Binder variants against a MerR regulator

The target is a DNA-binding transcriptional MerR regulator.

Target sequence: MRSSEPNGTLGIGALAERFGLAPHVLRYWESVGLLSPARDTAGRRVYGAGDVVRVAVVLRGKRAGLSLDAIRALATGGPADRRAVLRREAEELRARVAAARDSLALVECALRCDREDMTGCRHFRAVVGDTTTGSE

Starting binder sequence: PSPRALARRVQNVFLDQFEEILQARAAAAGGADDDDDPDEENDRLIRFMNREMERMKRAILAQEQ

Modelled complex:
């Protein structure tokens, strides 16, 4: 049996249990640069309060659909590296918002049409026509 | 989607899939996975999966050539 929580630090088992993760998930996150715990004199991983926050950041970023690079920047990045990565992430998110806005417009157009075959609706065809002009 | 956007999506898929594999292995092992001792088999799997993820990412990005 192992796990010890001395003075506000956690072992890998205790941290994993707190968040409902298998310990090797935390090892995997370490291998991809999301965590960098200290080691005690026996070579065991010790996690401090900052590491608890980093786990929460990783989980929240994953739920939000952020890229691995963005999550890493939020959890461990320095200010300059973080800024550059997050600018790229914001660009990607803006593109997704624009695409979602276009999708919403298409759906709202279809909702206003009571034809059984949408390909016969002149408003719907106009919206689709904009998409077929070859612009990306 | 652009090769960059696809590579980022693939990377996230790999991350989620590998976490699921490790969770399943821990459940099958009956709790041994909360041990901080080295586990050569799981460490080898982590290295393999990271290598595969990077290989796929590079292949997708190379389509810009």
């Amino acid at each position: 049996m192992r796990s010890s929580e001395p003075n506000g630090t956690l072992g890998i088992g205790a941290l994993a249990e707190r968040f409902g993760l298998a310990p090797h998930v935390l090892r995997y996150w370490e291998s991809v640069g999301l965590l960098s715990p200290a080691r005690d004199t026996a070579g065991r991983r010790v996690y401090g309060a900052g590491d608890v926050v980093r786990v929460a950041v990783v989980l929240r970023g994953k739920r939000a659909g952020l890229s691995l690079d963005a999550i890493r920047a939020l959890a461990t990045g320095g200010p300059a590296d973080r800024r550059a990565v997050l600018r790229r992430e914001a660009e990607e998110l803006r593109a997704r918002v624009a695409a979602a806005r276009d999708s919403l417009a298409l759906v709202e157009c279809a909702l206003r049409c009571d034809r059984e075959d949408m390909t016969g609706c002149r408003h719907f065809r106009a919206v689709v026509g904009d998409t077929t002009t070859g612009s990306e | 989607p652009s090769p960059r956007a696809l590579a980022r999506r693939v990377q996230n898929v790999f991350l989620d899939q590998f976490e699921e594999i490790l969770q399943a292995r821990a459940a099958a092992a009956g709790g041994a996975d909360d041990d901080d001792d080295p586990d050569e088999e799981n460490d080898r799997l982590i290295r393999f999966m990271n290598r595969e993820m990077e290989r796929m990412k590079r292949a997708i990005l190379a389509q810009e050539q």

However plausible, the structures and binding effects described here are computed predictions, not measurements.

Trial 1. D36→E lengthens an acidic side chain in the binder's loop. D36 rests against target I12 and R44, pairs with target R45, and hydrogen-bonds to target R27 through its backbone. The mutation is predicted to compromise affinity, so the starting binder remains the current lead. The variant has no reliable bound structure, but since the charge is unchanged, side-chain reach may be what matters.

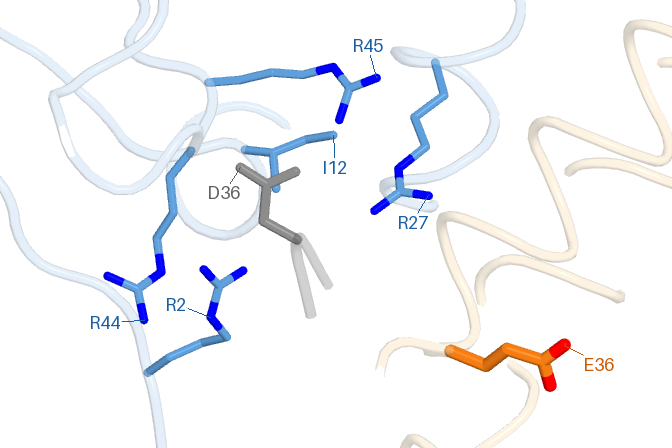
D36→E overlaid on the earlier pose, with the old side chain gray, the new one orange, and target residues including I12, R27, R44 and R45 blue. Only one of the repeated predictions is pictured each time, with dashes for its possible hydrogen bonds; the discussion ignores those that don't recur across predictions.

Trial 2. A5→K replaces a residue in the binder's first helix that only grazes target E92. With A5→K, the modelled binder appears to bind about as tightly, and the mutation is not kept. The lysine forms a salt bridge with target E92, but such pairs often do little more than repay the cost of shedding water and ordering a flexible side chain.

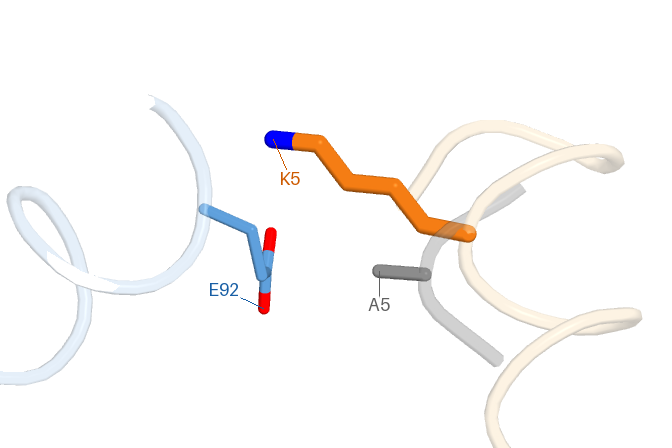
A5→K beside target E92.

Trial 3. Q11→E/E19→T alters the first helix. Binder Q11 lies against target L68, while binder E19 touches target V25, Y28 and W29, hydrogen-bonds to that tryptophan and pairs with target K62. In predicted binding, the pair makes the binder far superior to the current lead, which it replaces. T19 keeps the hydrogen bond and fits against target V25, W29 and K62. E11 still touches target L68, despite the like charge of target D69 nearby. Elsewhere, binder R8, F14 and L15 gain contacts with target E92, Y28 and L34, respectively. The helix may be seated better, though neither mutation can be credited alone.

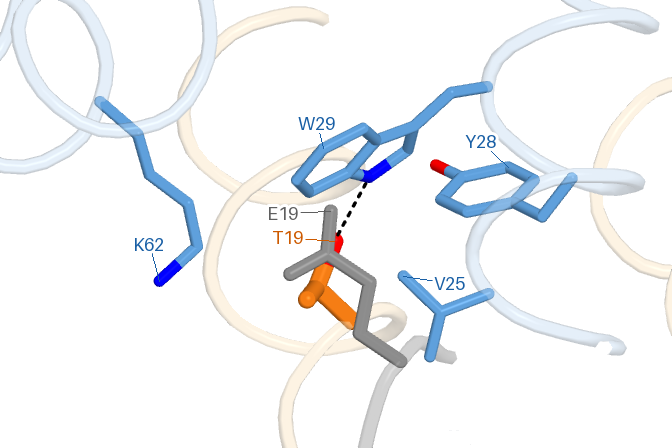
E19→T among target V25, Y28, W29 and K62.

Trial 4. F18→G/D43→Y removes a first-helix ring that leans on target Y28 and replaces a second-helix aspartate paired with target R27. The variant's computed affinity increases, and it becomes the current lead. G18 hardly reaches target Y28, but Y43 lies against target H24 and R27 and hydrogen-bonds to the arginine. In the binder's loop, D34 and D35 gain contacts with target R27, and D39 gains a backbone hydrogen bond to target H24. These additions may outweigh the lost ring, although the two mutations are not tested separately.

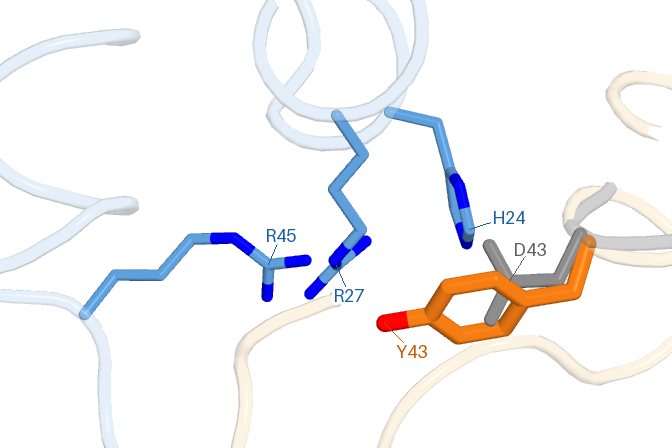
D43→Y with target H24, R27 and R45.

Trial 5. D39→L puts a hydrophobic side chain on the loop residue whose backbone hydrogen-bonds to target H24. For the modelled complex, this is a strongly affinity-reducing change. Leucine only brushes the histidine, and distant contacts shift: binder R8 trades target E92 for D69, and binder N12 loses its bond to target G65. Aspartate may support a loop shape that helps position the whole binder.

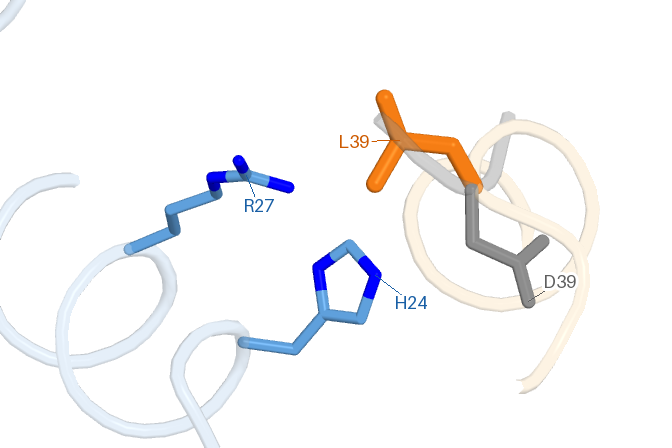
D39→L near target H24 and R27.

Trial 6. D34→G/D39→L changes two loop residues whose backbones hydrogen-bond to target R27 and H24, respectively. The predicted consequence is greatly weakened binding. No dependable bound arrangement emerges. D39→L is damaging enough alone to account for this, so the trial says little about the glycine.

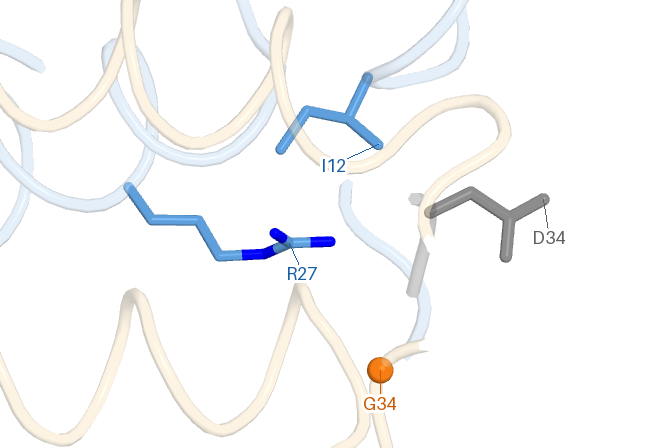
D34→G overlaid on the earlier pose, with target I12 and R27.

Trial 7. T19→A trims the first-helix threonine that touches target V25 and K62 and hydrogen-bonds to target W29. The mutation severely compromises predicted affinity. The variant cannot be placed on the target with confidence. Alanine lacks both the hydroxyl and the branching methyl group, so the hydrogen bond, the snug fit or both probably matter.

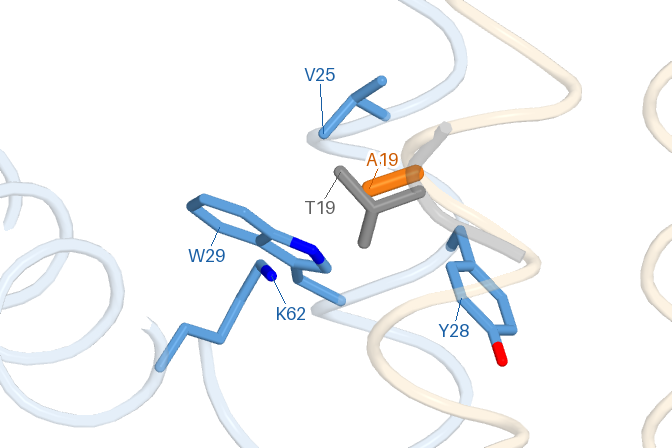
T19→A overlaid on the earlier pose, with target V25, Y28, W29 and K62.

Trial 8. A5→R/N42→H changes one residue in each helix: A5 skims target E92, and N42 sits against target H24. With this pair, the modelled binder appears to bind far less tightly. Its position is too uncertain for contacts to be read. The earlier tolerance of lysine at position 5 casts suspicion on the new histidine, which might crowd target H24, but the arginine cannot be excluded.

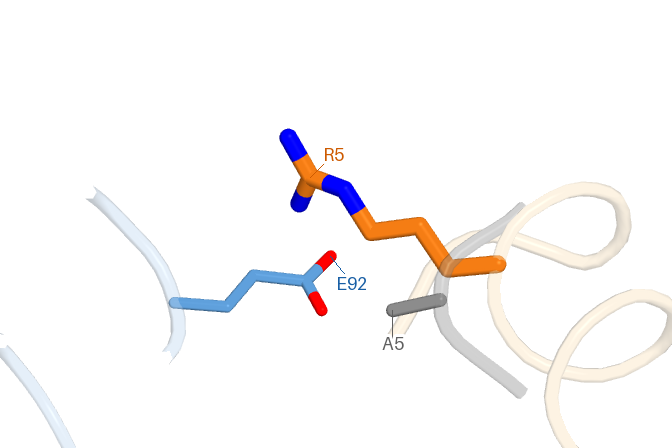
A5→R beside target E92.

Trial 9. D39→T places a small, branched, polar residue where the binder's loop backbone bonds to target H24. In predicted binding, it makes the binder inferior to the current lead. Threonine holds no consistent target contact, and binder N12 again loses its bond to target G65. The penalty is milder than with leucine, but polarity alone seems insufficient here.

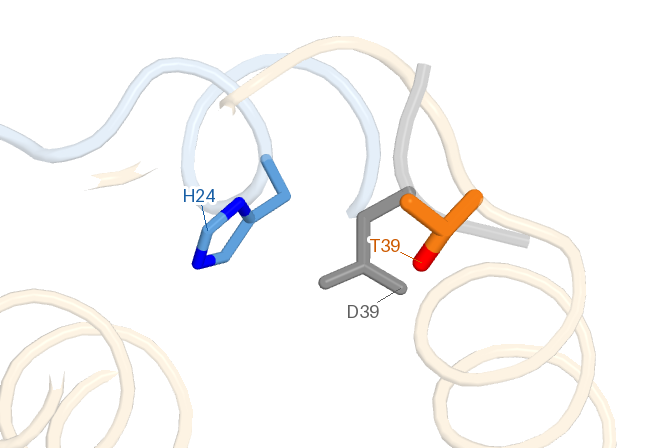
D39→T beside target H24.

Trial 10. D36→E/I46→A lengthens a loop aspartate, now paired with target R44, and shortens a second-helix isoleucine that rests on target R27 and Y28. The variant's computed affinity decreases sharply. No trustworthy complex is available to inspect. D36→E is already unfavorable in the starting binder, and losing the isoleucine's hydrophobic surface plausibly adds to the cost.

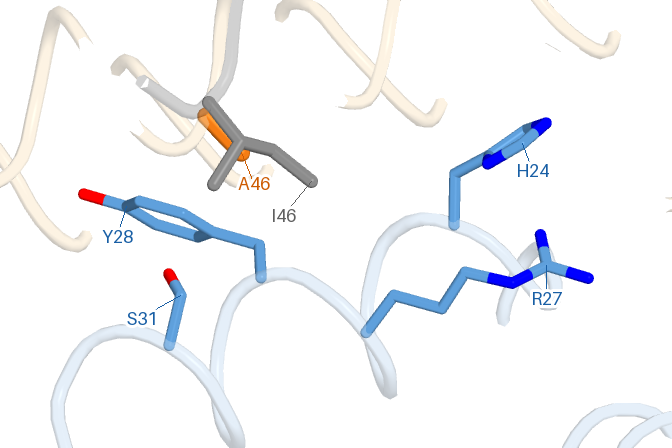
I46→A with target H24, R27, Y28 and S31.

Trial 11. N12→T replaces a first-helix asparagine that hydrogen-bonds to the backbone of target G65. For the modelled complex, this is an affinity-enhancing change, and the variant becomes the current lead. Threonine bonds instead to the backbone of target L66. Binder R8 now leans on target R88 rather than E92, while keeping its salt bridge to that glutamate. A compact, neutral hydroxyl side chain may suit this target loop better than an amide does.

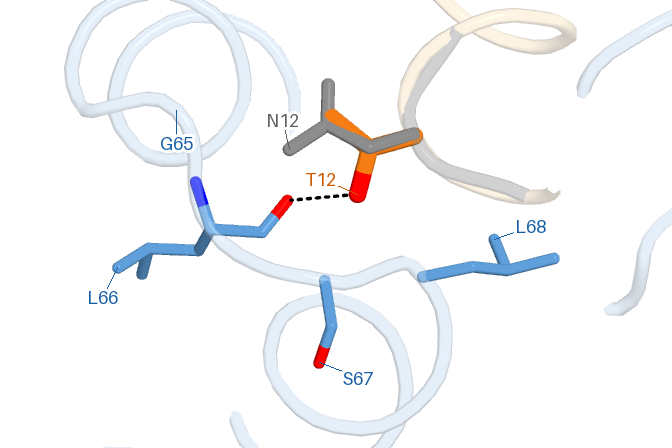
N12→T alongside target G65, L66, S67 and L68.

Trial 12. E11→R/Q23→A reverses one charge and removes an amide in the first helix. E11 touches target L68 near target D69, while Q23 lies against target L21 and V25 and hydrogen-bonds to the backbones of target G20 and A22. The predicted consequence is much weaker binding. Arginine might seem a natural partner for target D69, but no credible complex emerges to show such a pair. Its bulk, the loss of the glutamine's bonds or both could be responsible.

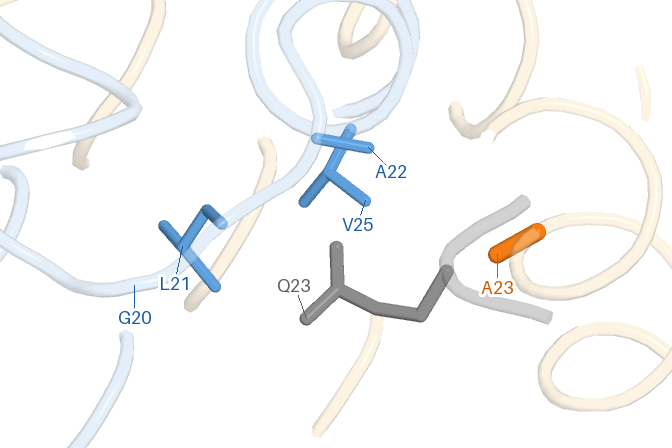
Q23→A overlaid on the earlier pose, with target G20, L21, A22 and V25.

Trial 13. E11→Y/Y43→Q introduces a ring where the binder touches target L68 and removes the ring that meets target H24 and R27. The pair is expected to compromise affinity severely. The binding geometry is unresolved, and with two separate patches altered, this trial alone cannot apportion the loss.

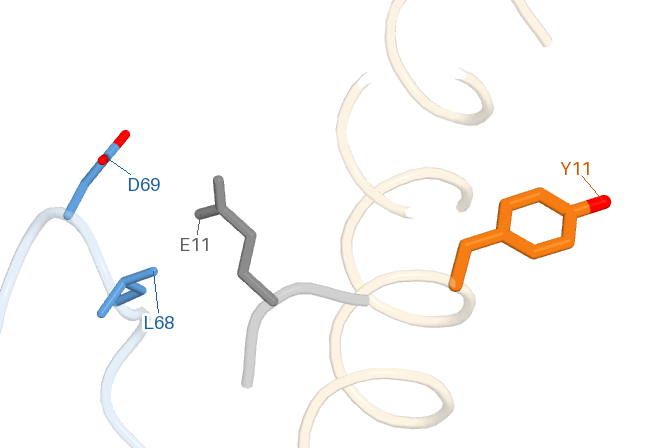
E11→Y overlaid on the earlier pose, with target L68 and D69.

Trial 14. E11→Y now comes alone, replacing the glutamate beside target L68 and D69. With E11→Y, the modelled binder appears to bind much less tightly. Again it has no well-defined placement. This mutation could explain the previous result without any contribution from Y43→Q. A bulky ring may fit poorly here, even though it removes a like-charge pairing.

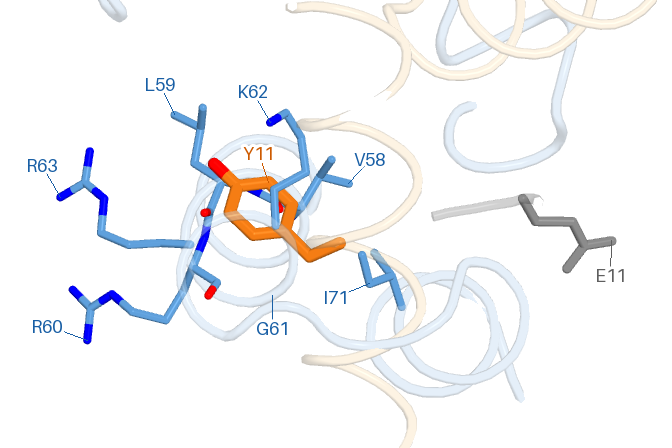
E11→Y overlaid on the earlier pose, with target V58 through R63 and I71.

Trial 15. D35→G/N50→D changes the loop and the second helix. D35 forms salt bridges with target R27 and R45, touches target R44 and bonds to the target backbone at R45, while N50 hydrogen-bonds to target S31. In predicted binding, the pair leaves the binder far inferior to the current lead. D50 keeps the bond to target S31, but G35 makes only a backbone bond to target R27, and binder D33, D34 and D36 each lose a bond to a target arginine. Disruption of the acidic loop is the likelier cause, though the new charge at position 50 may contribute.

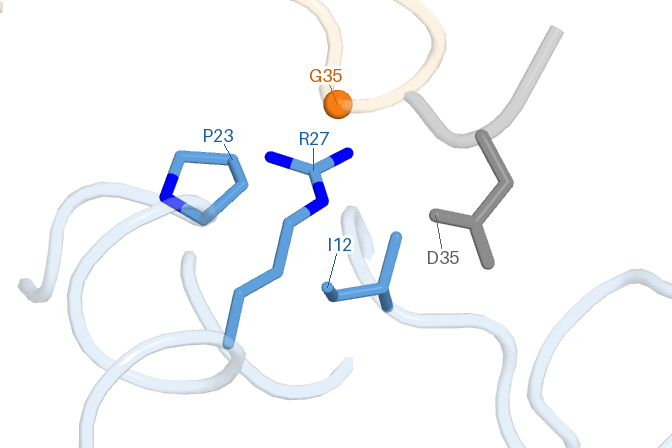
D35→G with target I12, P23 and R27, the old binder overlaid on the new pose.

Trial 16. L15→F/T19→D changes neighbors on one face of the first helix. L15 touches target L34 and K62, while T19 touches target V25 and K62 and bonds to target W29. The variant's computed affinity decreases. Yet F15 also reaches target W29, V32 and L68, and D19 keeps the hydrogen bond while pairing with target K62. Binder T12 shifts its bond from target L66 to L68. These contacts do not explain the loss, although crowding or the cost of burying a charge might.

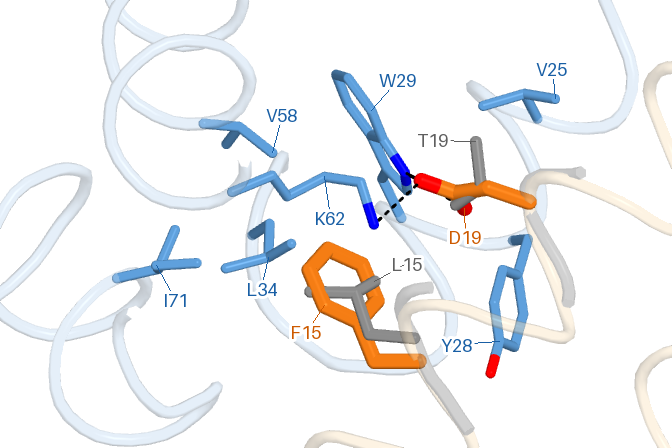
L15→F/T19→D among target V25, Y28, W29, L34 and K62.

Trial 17. D39→N removes the charge but keeps the shape of the loop residue whose backbone bonds to target H24. For the modelled complex, this is a roughly affinity-neutral change, and the current lead stays. The backbone bond survives, with some contacts gained and lost elsewhere. Set beside leucine and threonine, asparagine suggests that this position depends on an aspartate-like polar shape more than on charge.

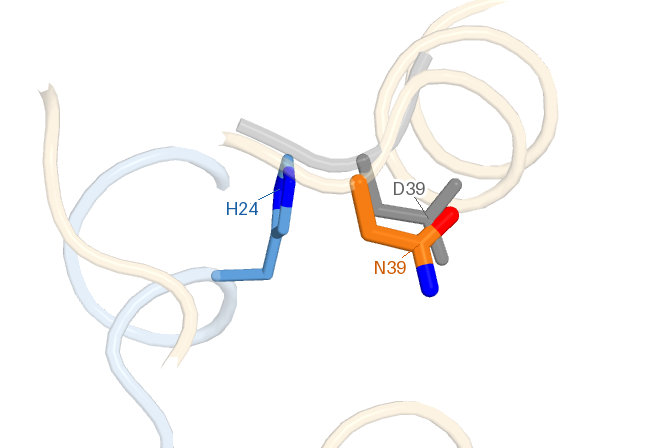
D39→N beside target H24.

Trial 18. T12→D/D33→A adds a charge to the first helix and removes one from the loop. T12 bonds to the backbone of target L66, while D33 touches target P23, hydrogen-bonds to target H24 and pairs with target R27. The predicted consequence is weakened binding. D12 meets target S67 and bonds to the backbone of target L68, A33 scarcely reaches target P23, and binder D39 loses its bond to target H24. A looser loop is a plausible cause, but the effect of D12 cannot be separated out.

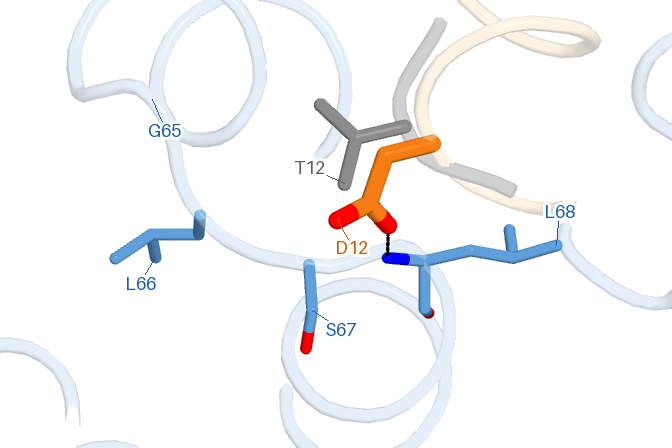
T12→D alongside target G65, L66, S67 and L68.

Trial 19. E11→S/T19→L shortens the first-helix residue lying on target L68 and replaces the threonine that meets target V25, W29 and K62. The pair heavily compromises predicted affinity. No convincing bound structure results. Leucine's side chain cannot hydrogen-bond to the tryptophan, echoing T19→A, but serine may also give up useful contact.

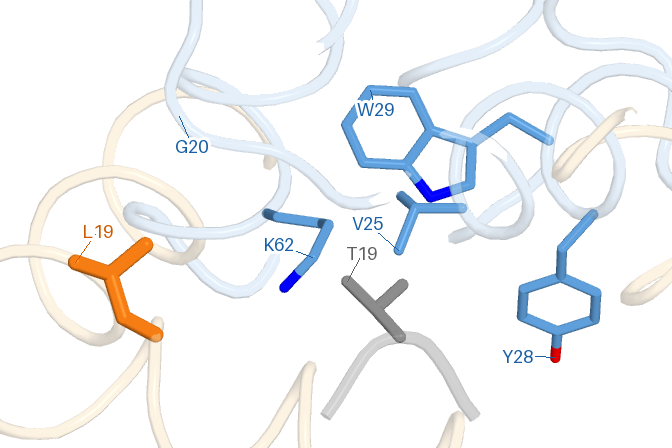
T19→L overlaid on the earlier pose, with target G20, V25, Y28, W29 and K62.

The best design overall is the variant from trial 11, which carries Q11→E/N12→T/F18→G/E19→T/D43→Y. It is predicted to bind far better than the starting binder, and its interface is modelled with confidence.

Final binder sequence: PSPRALARRVETVFLDQGTEILQARAAAAGGADDDDDPDEENYRLIRFMNREMERMKRAILAQEQ

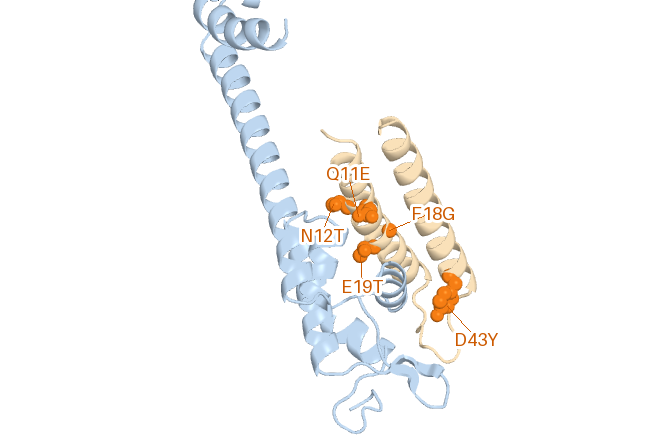
The whole final complex, with the target pale blue, the binder pale orange and the side chains that differ from the start as orange spheres.

Along the binder's first helix, the predictions favor compact, neutral hydrogen-bonding side chains: T12 against the target backbone at L66, and T19 against target W29. They also favor glutamate at position 11, despite the nearby target D69. Tyrosine there is costly alone, while arginine and serine fare poorly in pairs. Binder L15, D16, L22 and Q23 add contacts along this face, though none is tested alone.

In the binder's loop, the predictions favor keeping the aspartates from D33 to D36 facing target R27, R44 and R45, with aspartate or asparagine at position 39 beside target H24. In the second helix, they favor Y43 over target H24 and R27, at least together with G18, and flanked by binder N42 and I46.

The predictions argue against removing the hydrogen-bonding group at binder position 19, lengthening D36, thinning out the acidic run, or placing leucine or threonine at position 39. An extra salt bridge or a larger contact surface is not enough by itself: the favored side chains appear to be those whose length and shape fit their site.